# Substitutions in a minibinder against an outer membrane lipoprotein-sorting protein

Target, an outer membrane lipoprotein-sorting protein: MRNHPAFYLLASLLAFTACSNITQKPVTGQPDKYIDLPGYFKSEEKLLVQSGSTMEKRVLLNGQSTEATFDSKDSNAVQHLLKPFLDIDLNKPSLRDAYDTTSLTDPFSGRKSVIYKSKGEQTSPEEITMELDKNGTIQQVTVQSYTSNMVYEYRQHLIYQRGKSILINTYQKIAFLSPKELEISVKAAGKNQL

Starting minibinder: HLSEEERKKKLVEEVKNQFKGVLDIIESELYILNGDIPGYKEENIKEFREFAKKRIEKVVSPEEKEVIEELRKIAEELIEEFKKKYF

Predicted complex (target, then binder):
Amino acid sequence: MRNHPAFYLLASLLAFTACSNITQKPVTGQPDKYIDLPGYFKSEEKLLVQSGSTMEKRVLLNGQSTEATFDSKDSNAVQHLLKPFLDIDLNKPSLRDAYDTTSLTDPFSGRKSVIYKSKGEQTSPEEITMELDKNGTIQQVTVQSYTSNMVYEYRQHLIYQRGKSILINTYQKIAFLSPKELEISVKAAGKNQL
Amino acid sequence: HLSEEERKKKLVEEVKNQFKGVLDIIESELYILNGDIPGYKEENIKEFREFAKKRIEKVVSPEEKEVIEELRKIAEELIEEFKKKYF
């Protein structure tokens, strides 16, 4: 019943064209200039969901604290929590030359820091720092974002520590509204072994 | 080589776009809070966001200062409407 004969025929014709290499692979294209953070956090989302850990969440809003727990098997909860990180894509065309890259290696441990720092005041995030272990695995990501215009001032600070914690801190001053400071801290609790 | 009227219109549209940026901030907070705060449900925020955008687009004023004041009043009304509807 769900038949796509025109699509199937069209795909077949494109396959023959691809075999003739009319659309060559973009071998002249540069590889992505920046680390693929959306891909990294997609992988981390999957690992968190698969782990099935109890997550301890603390919300601090203008000094008022609340605490809750959730299970990381709840993939929507994990995806929503990671959304600010998943939205960081420096490889989109508008950001191609927007960042300076600095790499620092500790010669004793082999740990590496990769720092992306914005060249311009209107580019957000302003700074991204990644801490890599000796095997090149990202163990921590820190993001600083700042926007100021006629309507609002907004600062966001993100810290992801692999297998340990997530911190989201925001400050916002919207014209005519009181300042709002929001901090969300999530830690993986040890599983109870009964 | 923009006329003064064209520069004023461009500035008004910039202010209106900055107010729409406030809605993006609110939506982002909803996602990370994931329902921890009453009334901060995804469907509620998306509905409110579309309503707010329509109110913002109706603002027509030749002066930046007047646009900011009119948007301030709209924001106050929208906050009260949101509290009434979802809390």

All structures and binding effects were computed rather than measured.

## G21A

In the presence of G21A, predicted binding appeared unaffected. Binder G21, in helix 1, had only grazed target Y152, whereas alanine's methyl group packed against it. The pose shifted, giving binder E29 a hydrogen bond to target T170 but separating binder N34 from target A77. These changes may have offset each other, and the starting design remained the current lead.

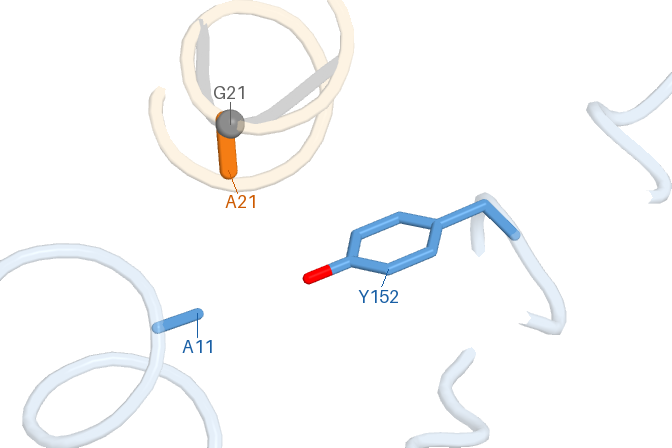
G21A near target A11 and Y152, with the old side chain gray, the new one orange and target residues blue. The close-ups each come from a single predicted structure, whose polar contacts are dashed; a bond that most other predictions lack is treated as absent in the text.

## Q18R

The predicted binding call for Q18R was a large loss. Binder Q18, in helix 1, had packed against target N149, M150 and V151 and hydrogen-bonded to the backbone of the last two. The mutant could not be placed reliably and was dropped. A charged side chain may have suited this largely nonpolar patch poorly.

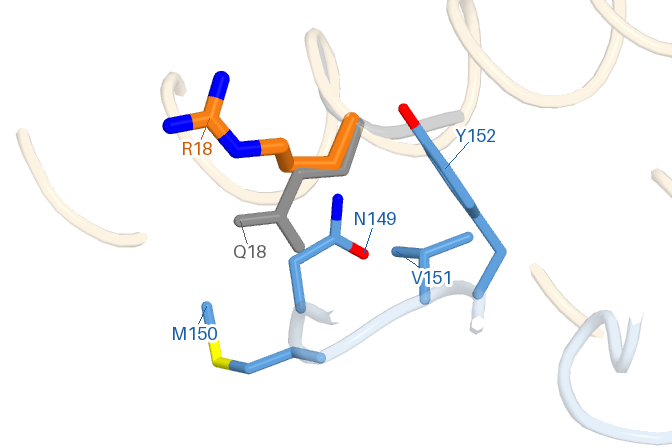
Q18R, overlaid on the earlier pose, beside target N149, M150, V151 and Y152.

## Q18W

The modelled outcome of Q18W was a much more stable complex. Tryptophan gave up glutamine's backbone hydrogen bonds and packed against target N149, V151 and Y152. As the pose shifted, binder I25 reached target Q172 and binder E29 and Y31 gained hydrogen bonds, although E29 lost its salt bridge to target K180 and binder V15 and F19 lost packing contacts. Covering the patch with a broad aromatic ring probably outweighed these losses. This mutant became the current lead.

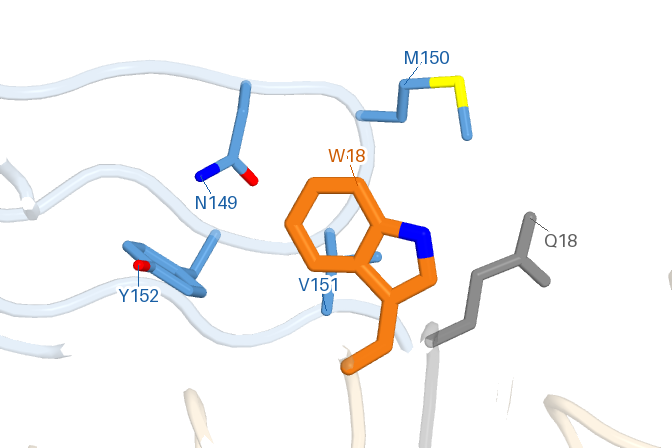
Q18W beside target N149, M150, V151 and Y152, with the old binder overlaid on the new pose.

## R55Y

With R55Y present, computed binding appeared unchanged. Binder R55, in helix 2, had rested on target F176, and tyrosine kept that contact while adding target V151. The ring was compatible with these hydrophobic neighbors but brought no clear benefit, so the current lead stayed.

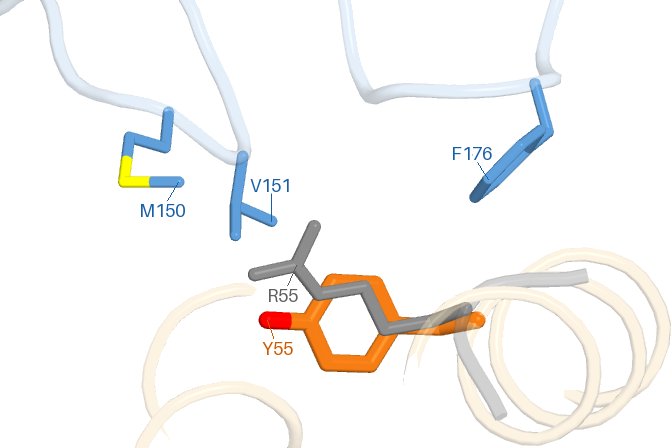
R55Y near target M150, V151 and F176.

## D24E+I32E+L33F

For D24E+I32E+L33F, the predicted call was a heavy loss. In helix 1, binder D24 had brushed target L9, binder I32 had packed against target P84 and I184, and binder L33 against target V59, L182 and I184. No dependable pose emerged, and the mutant was discarded. Charge or extra bulk on this hydrophobic surface could have been responsible, but the substitutions were not separated.

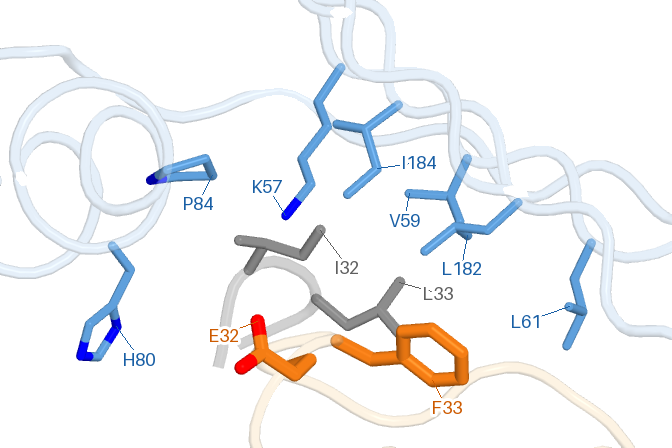
I32E and L33F among target K57, V59, P84, L182 and I184.

## W18L+I25F+D36Q

W18L+I25F+D36Q was predicted to destabilize the complex severely. It removed the binder's tryptophan, enlarged binder I25 where it met target Y152, Y154 and Q172, and neutralized binder D36, the loop residue salt-bridged to target K57. The pose became uncertain, and any of the three could have contributed. None was kept.

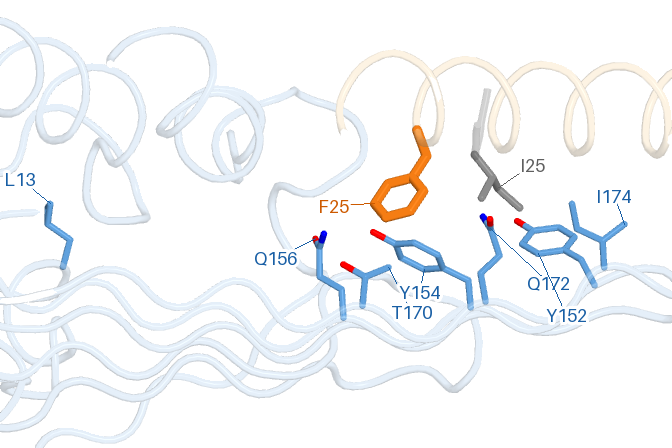
I25F near target Y152, Y154, Q172 and I174.

## D24E

In the presence of D24E alone, predicted binding appeared greatly diminished. Binder D24 had made only glancing contact with target L9, and glutamate preserved its charge, yet the mutant had no reliable pose. The contacts did not explain this, and the substitution was dropped.

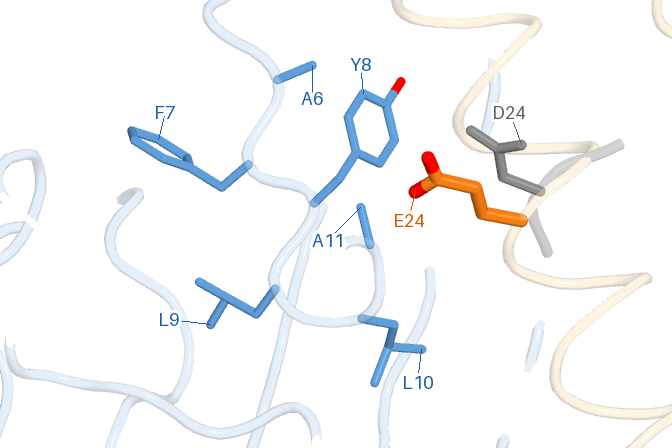
D24E beside the target stretch from A6 to A11.

## R55A

The computed binding call for R55A was no change. Alanine all but lost the contact of binder R55 with target F176, while binder E29 gained a hydrogen bond to target Q172. Since arginine, tyrosine and alanine fared alike, position 55 seemed to contribute little. The current lead was retained.

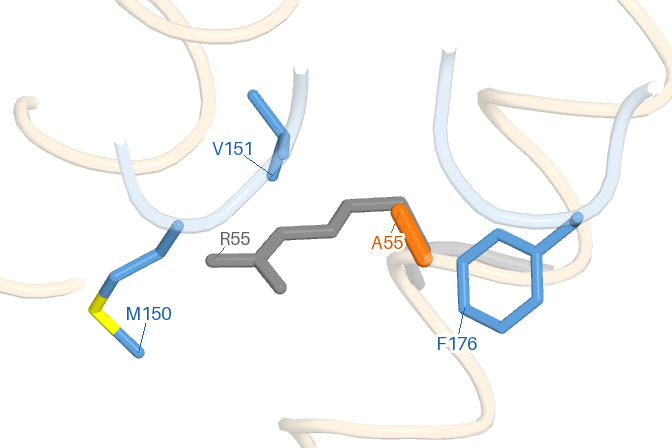
R55A near target M150, V151 and F176.

## E50L

The modelled outcome of E50L was strong destabilization. Binder E50, in helix 2, had packed against target L177. Leucine might have seemed a natural partner for another leucine, but the mutant could not be positioned with confidence and was set aside. The old contact offered no clear reason.

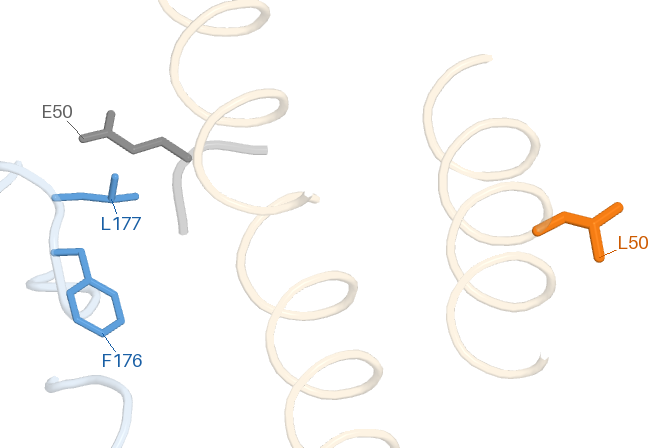
E50L, overlaid on the earlier pose, beside target F176 and L177.

## D36S+F51L+Y86L

With D36S+F51L+Y86L, predicted binding appeared much weaker. Binder F51, in helix 2, had packed against target V151 and I174 through L177, whereas leucine held no stable contact in the shifted pose. Serine at binder position 36 lost the salt bridge to target K57, and binder position 86, in helix 3, stayed off the interface. Losing both an aromatic anchor and a charge pair plausibly explained the result, in unknown shares. The mutant was discarded.

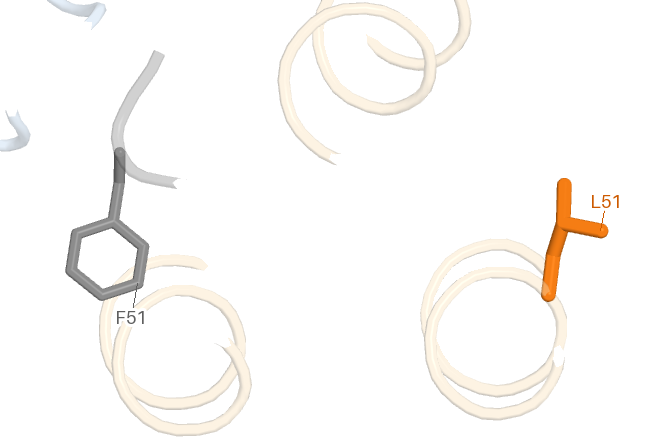
F51L, with the old binder overlaid on the new pose and no target residue close enough to draw.

## D24E+E50D+K54L

The predicted call for D24E+E50D+K54L was no change. Binder E24 made no lasting target contact, the shorter binder D50 scarcely reached target L177, and leucine took over the packing of binder K54 against target F176. Because D24E alone had fared so poorly, its effect apparently depended on the surrounding sequence or on uncertainty in the prediction. The current lead stayed.

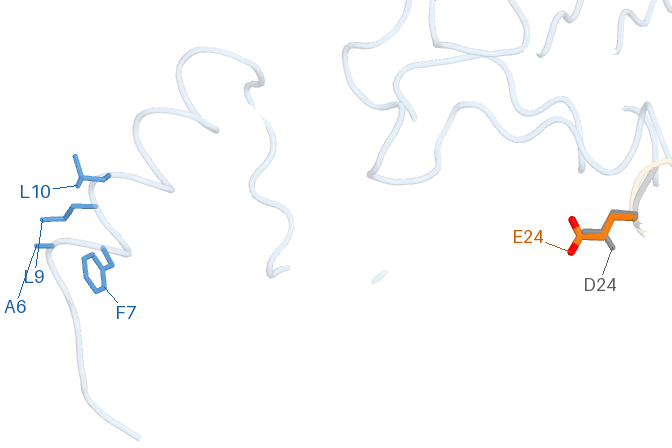
D24E near target A6, F7, L9 and L10.

## D24W+E27Q+S28D

D24W+E27Q+S28D was computed to destabilize the complex sharply. In helix 1, binder D24 and S28 had only skimmed target L9 and Y154, respectively, and binder E27 had no regular partner. The mutant lacked a trustworthy pose and was dropped. Added bulk at position 24 or charge at 28 may have interfered, though such sparse contacts settled little.

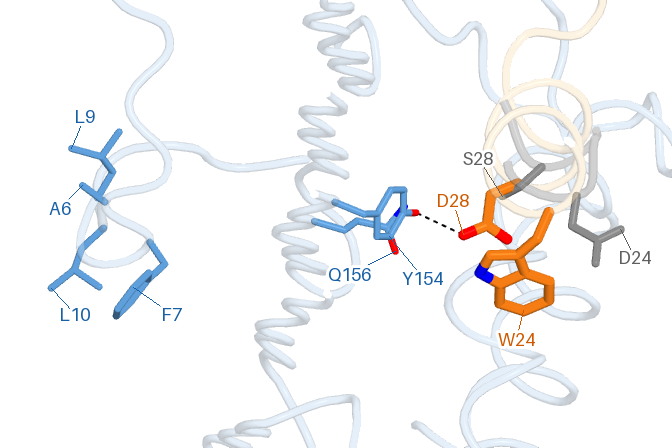
D24W and S28D near target L9, L10, Y154 and Q156.

## K85E

In the presence of K85E, modelled binding appeared greatly reduced. Binder position 85, in helix 3, had no persistent target contact with either side chain. Elsewhere, hydrogen bonds were rearranged and binder E50 lost target L177. The charge reversal may have acted indirectly, but the contacts did not account for so large an effect. It was not kept.

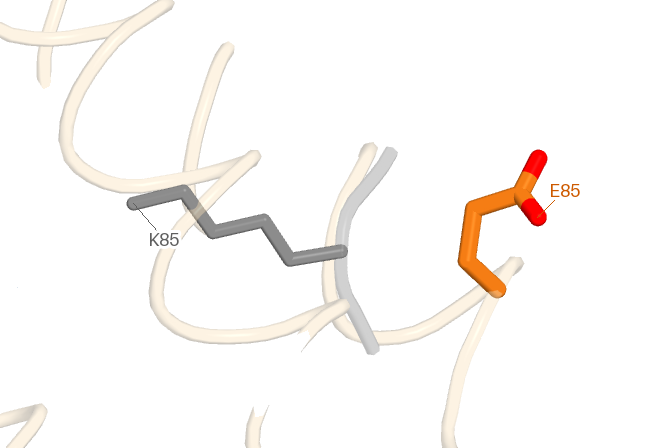
K85E, with the old binder overlaid on the new pose and no target residue near enough to draw.

## S28T+Y31Q+L33A

The predicted binding call for S28T+Y31Q+L33A was a large loss. Binder Y31 had packed against target H80 and K83, with a backbone hydrogen bond to H80, but glutamine barely reached H80. Alanine at binder position 33 kept target V59 while losing L182 and I184, and binder T28 only brushed target K83. Thinner packing at the end of helix 1 was a likely cause, although no substitution was isolated. The current lead was retained.

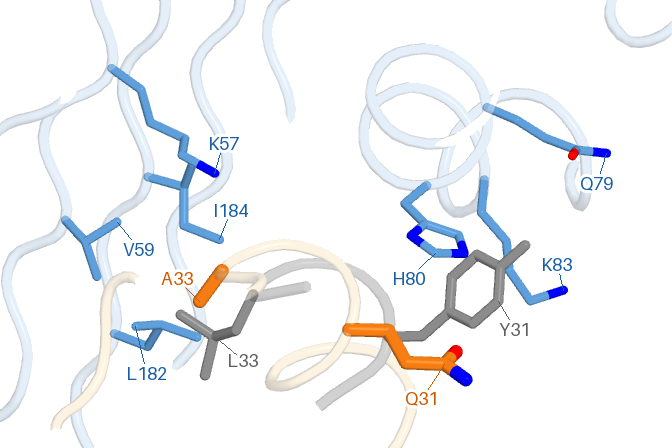
Y31Q and L33A near target V59, H80, K83, L182 and I184.

## I25T+E29L+E47D

The computed outcome of I25T+E29L+E47D was a far less stable complex. Threonine put a polar group where binder I25 had met target Y152 and Y154, leucine could not form the hydrogen bond from binder E29 to target T170, and aspartate shortened binder E47, a salt-bridge partner of target K180. Without a reliable pose, the cause remained open. The mutant was discarded.

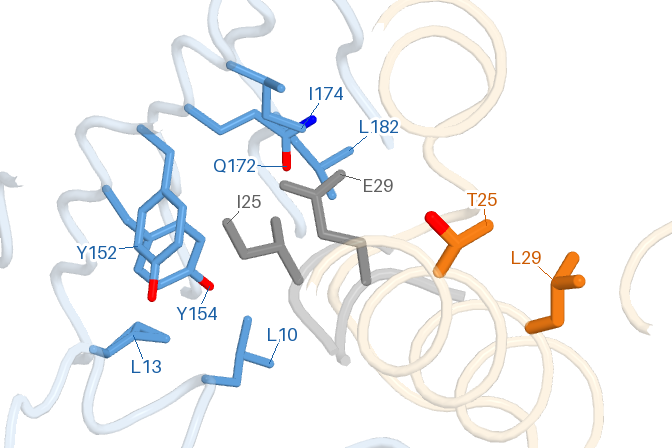
I25T and E29L, overlaid on the earlier pose, near target Y152, Y154, Q172 and L182.

## V15I+S28F+R55Y

With V15I+S28F+R55Y, predicted binding appeared enhanced. Where binder S28 had hardly touched target Y154, phenylalanine packed against target P84 and Q156. Binder E29 gained a hydrogen bond to target Y154, although binder F51 lost target F176. Binder I15 stayed off the interface, and binder Y55 packed against target V151 and F176, as it had alone without benefit. The ring at position 28 was thus the likeliest contributor, but it was never tested singly. This mutant became the current lead.

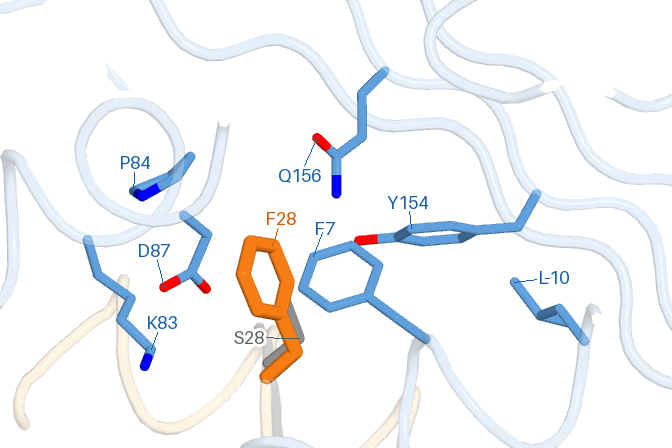
S28F near target K83, P84, D87, Y154 and Q156.

## I25V+E27Y+E47K

The predicted call for I25V+E27Y+E47K was a loss. Valine kept the target partners of binder I25, and binder Y27 found none. Lysine at binder position 47 still touched target L177 but lost the salt bridge to target K180. Binder E29 paired with K180 instead, giving up its hydrogen bonds to target Y154 and T170. The charge reversal may have driven this rearrangement, though it was not isolated. The current lead stayed.

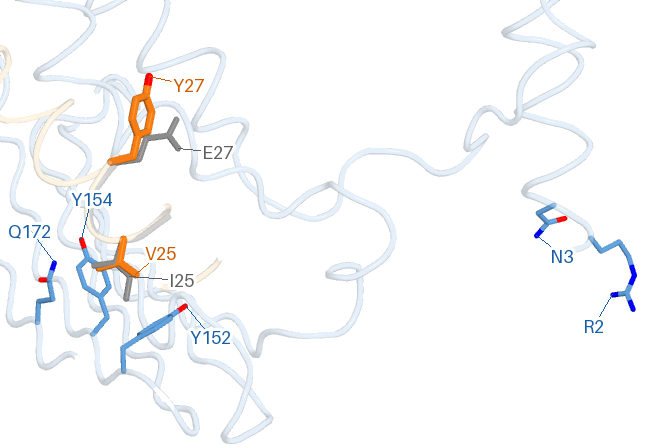
I25V and E27Y near target R2, N3, Y152, Y154 and Q172.

## What the predictions favor

The best design carried V15I+Q18W+S28F+R55Y and was predicted to bind far better than the starting minibinder, with a confidently modelled interface.

Final sequence: HLSEEERKKKLVEEIKNWFKGVLDIIEFELYILNGDIPGYKEENIKEFREFAKKYIEKVVSPEEKEVIEELRKIAEELIEEFKKKYF

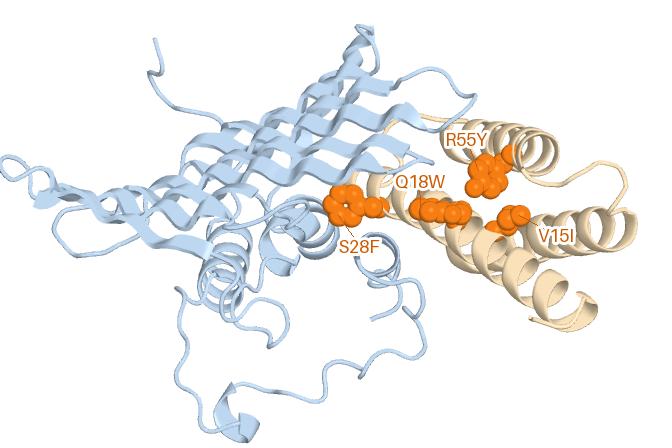
The final complex, with the target pale blue, the binder pale orange and substituted side chains as orange spheres.

The predictions most clearly favored a large aromatic at binder position 18, against target N149 to V151. Evidence from combined substitutions also supported aromatics at binder position 28 against target P84 and Q156, at 31 against target H80 and K83, and at 51 against target V151, I174 and L177. Aliphatic side chains appeared to suit binder position 25, on target Y152 and Y154, and positions 32 and 33, on target P84, V59, L182 and I184.

Around this packing, the favored design kept acidic residues: binder E29 hydrogen-bonded to target Y154 and T170, while binder D36 and E47 paired with target K57 and K180. Binder position 55 was tolerant. The predictions argued against arginine at binder position 18 and, less directly, against shrinking the hydrophobic anchors or removing those salt bridges. Binder D24E, E50L and K85E were each unfavorable alone, so having few contacts did not make a position safe to change.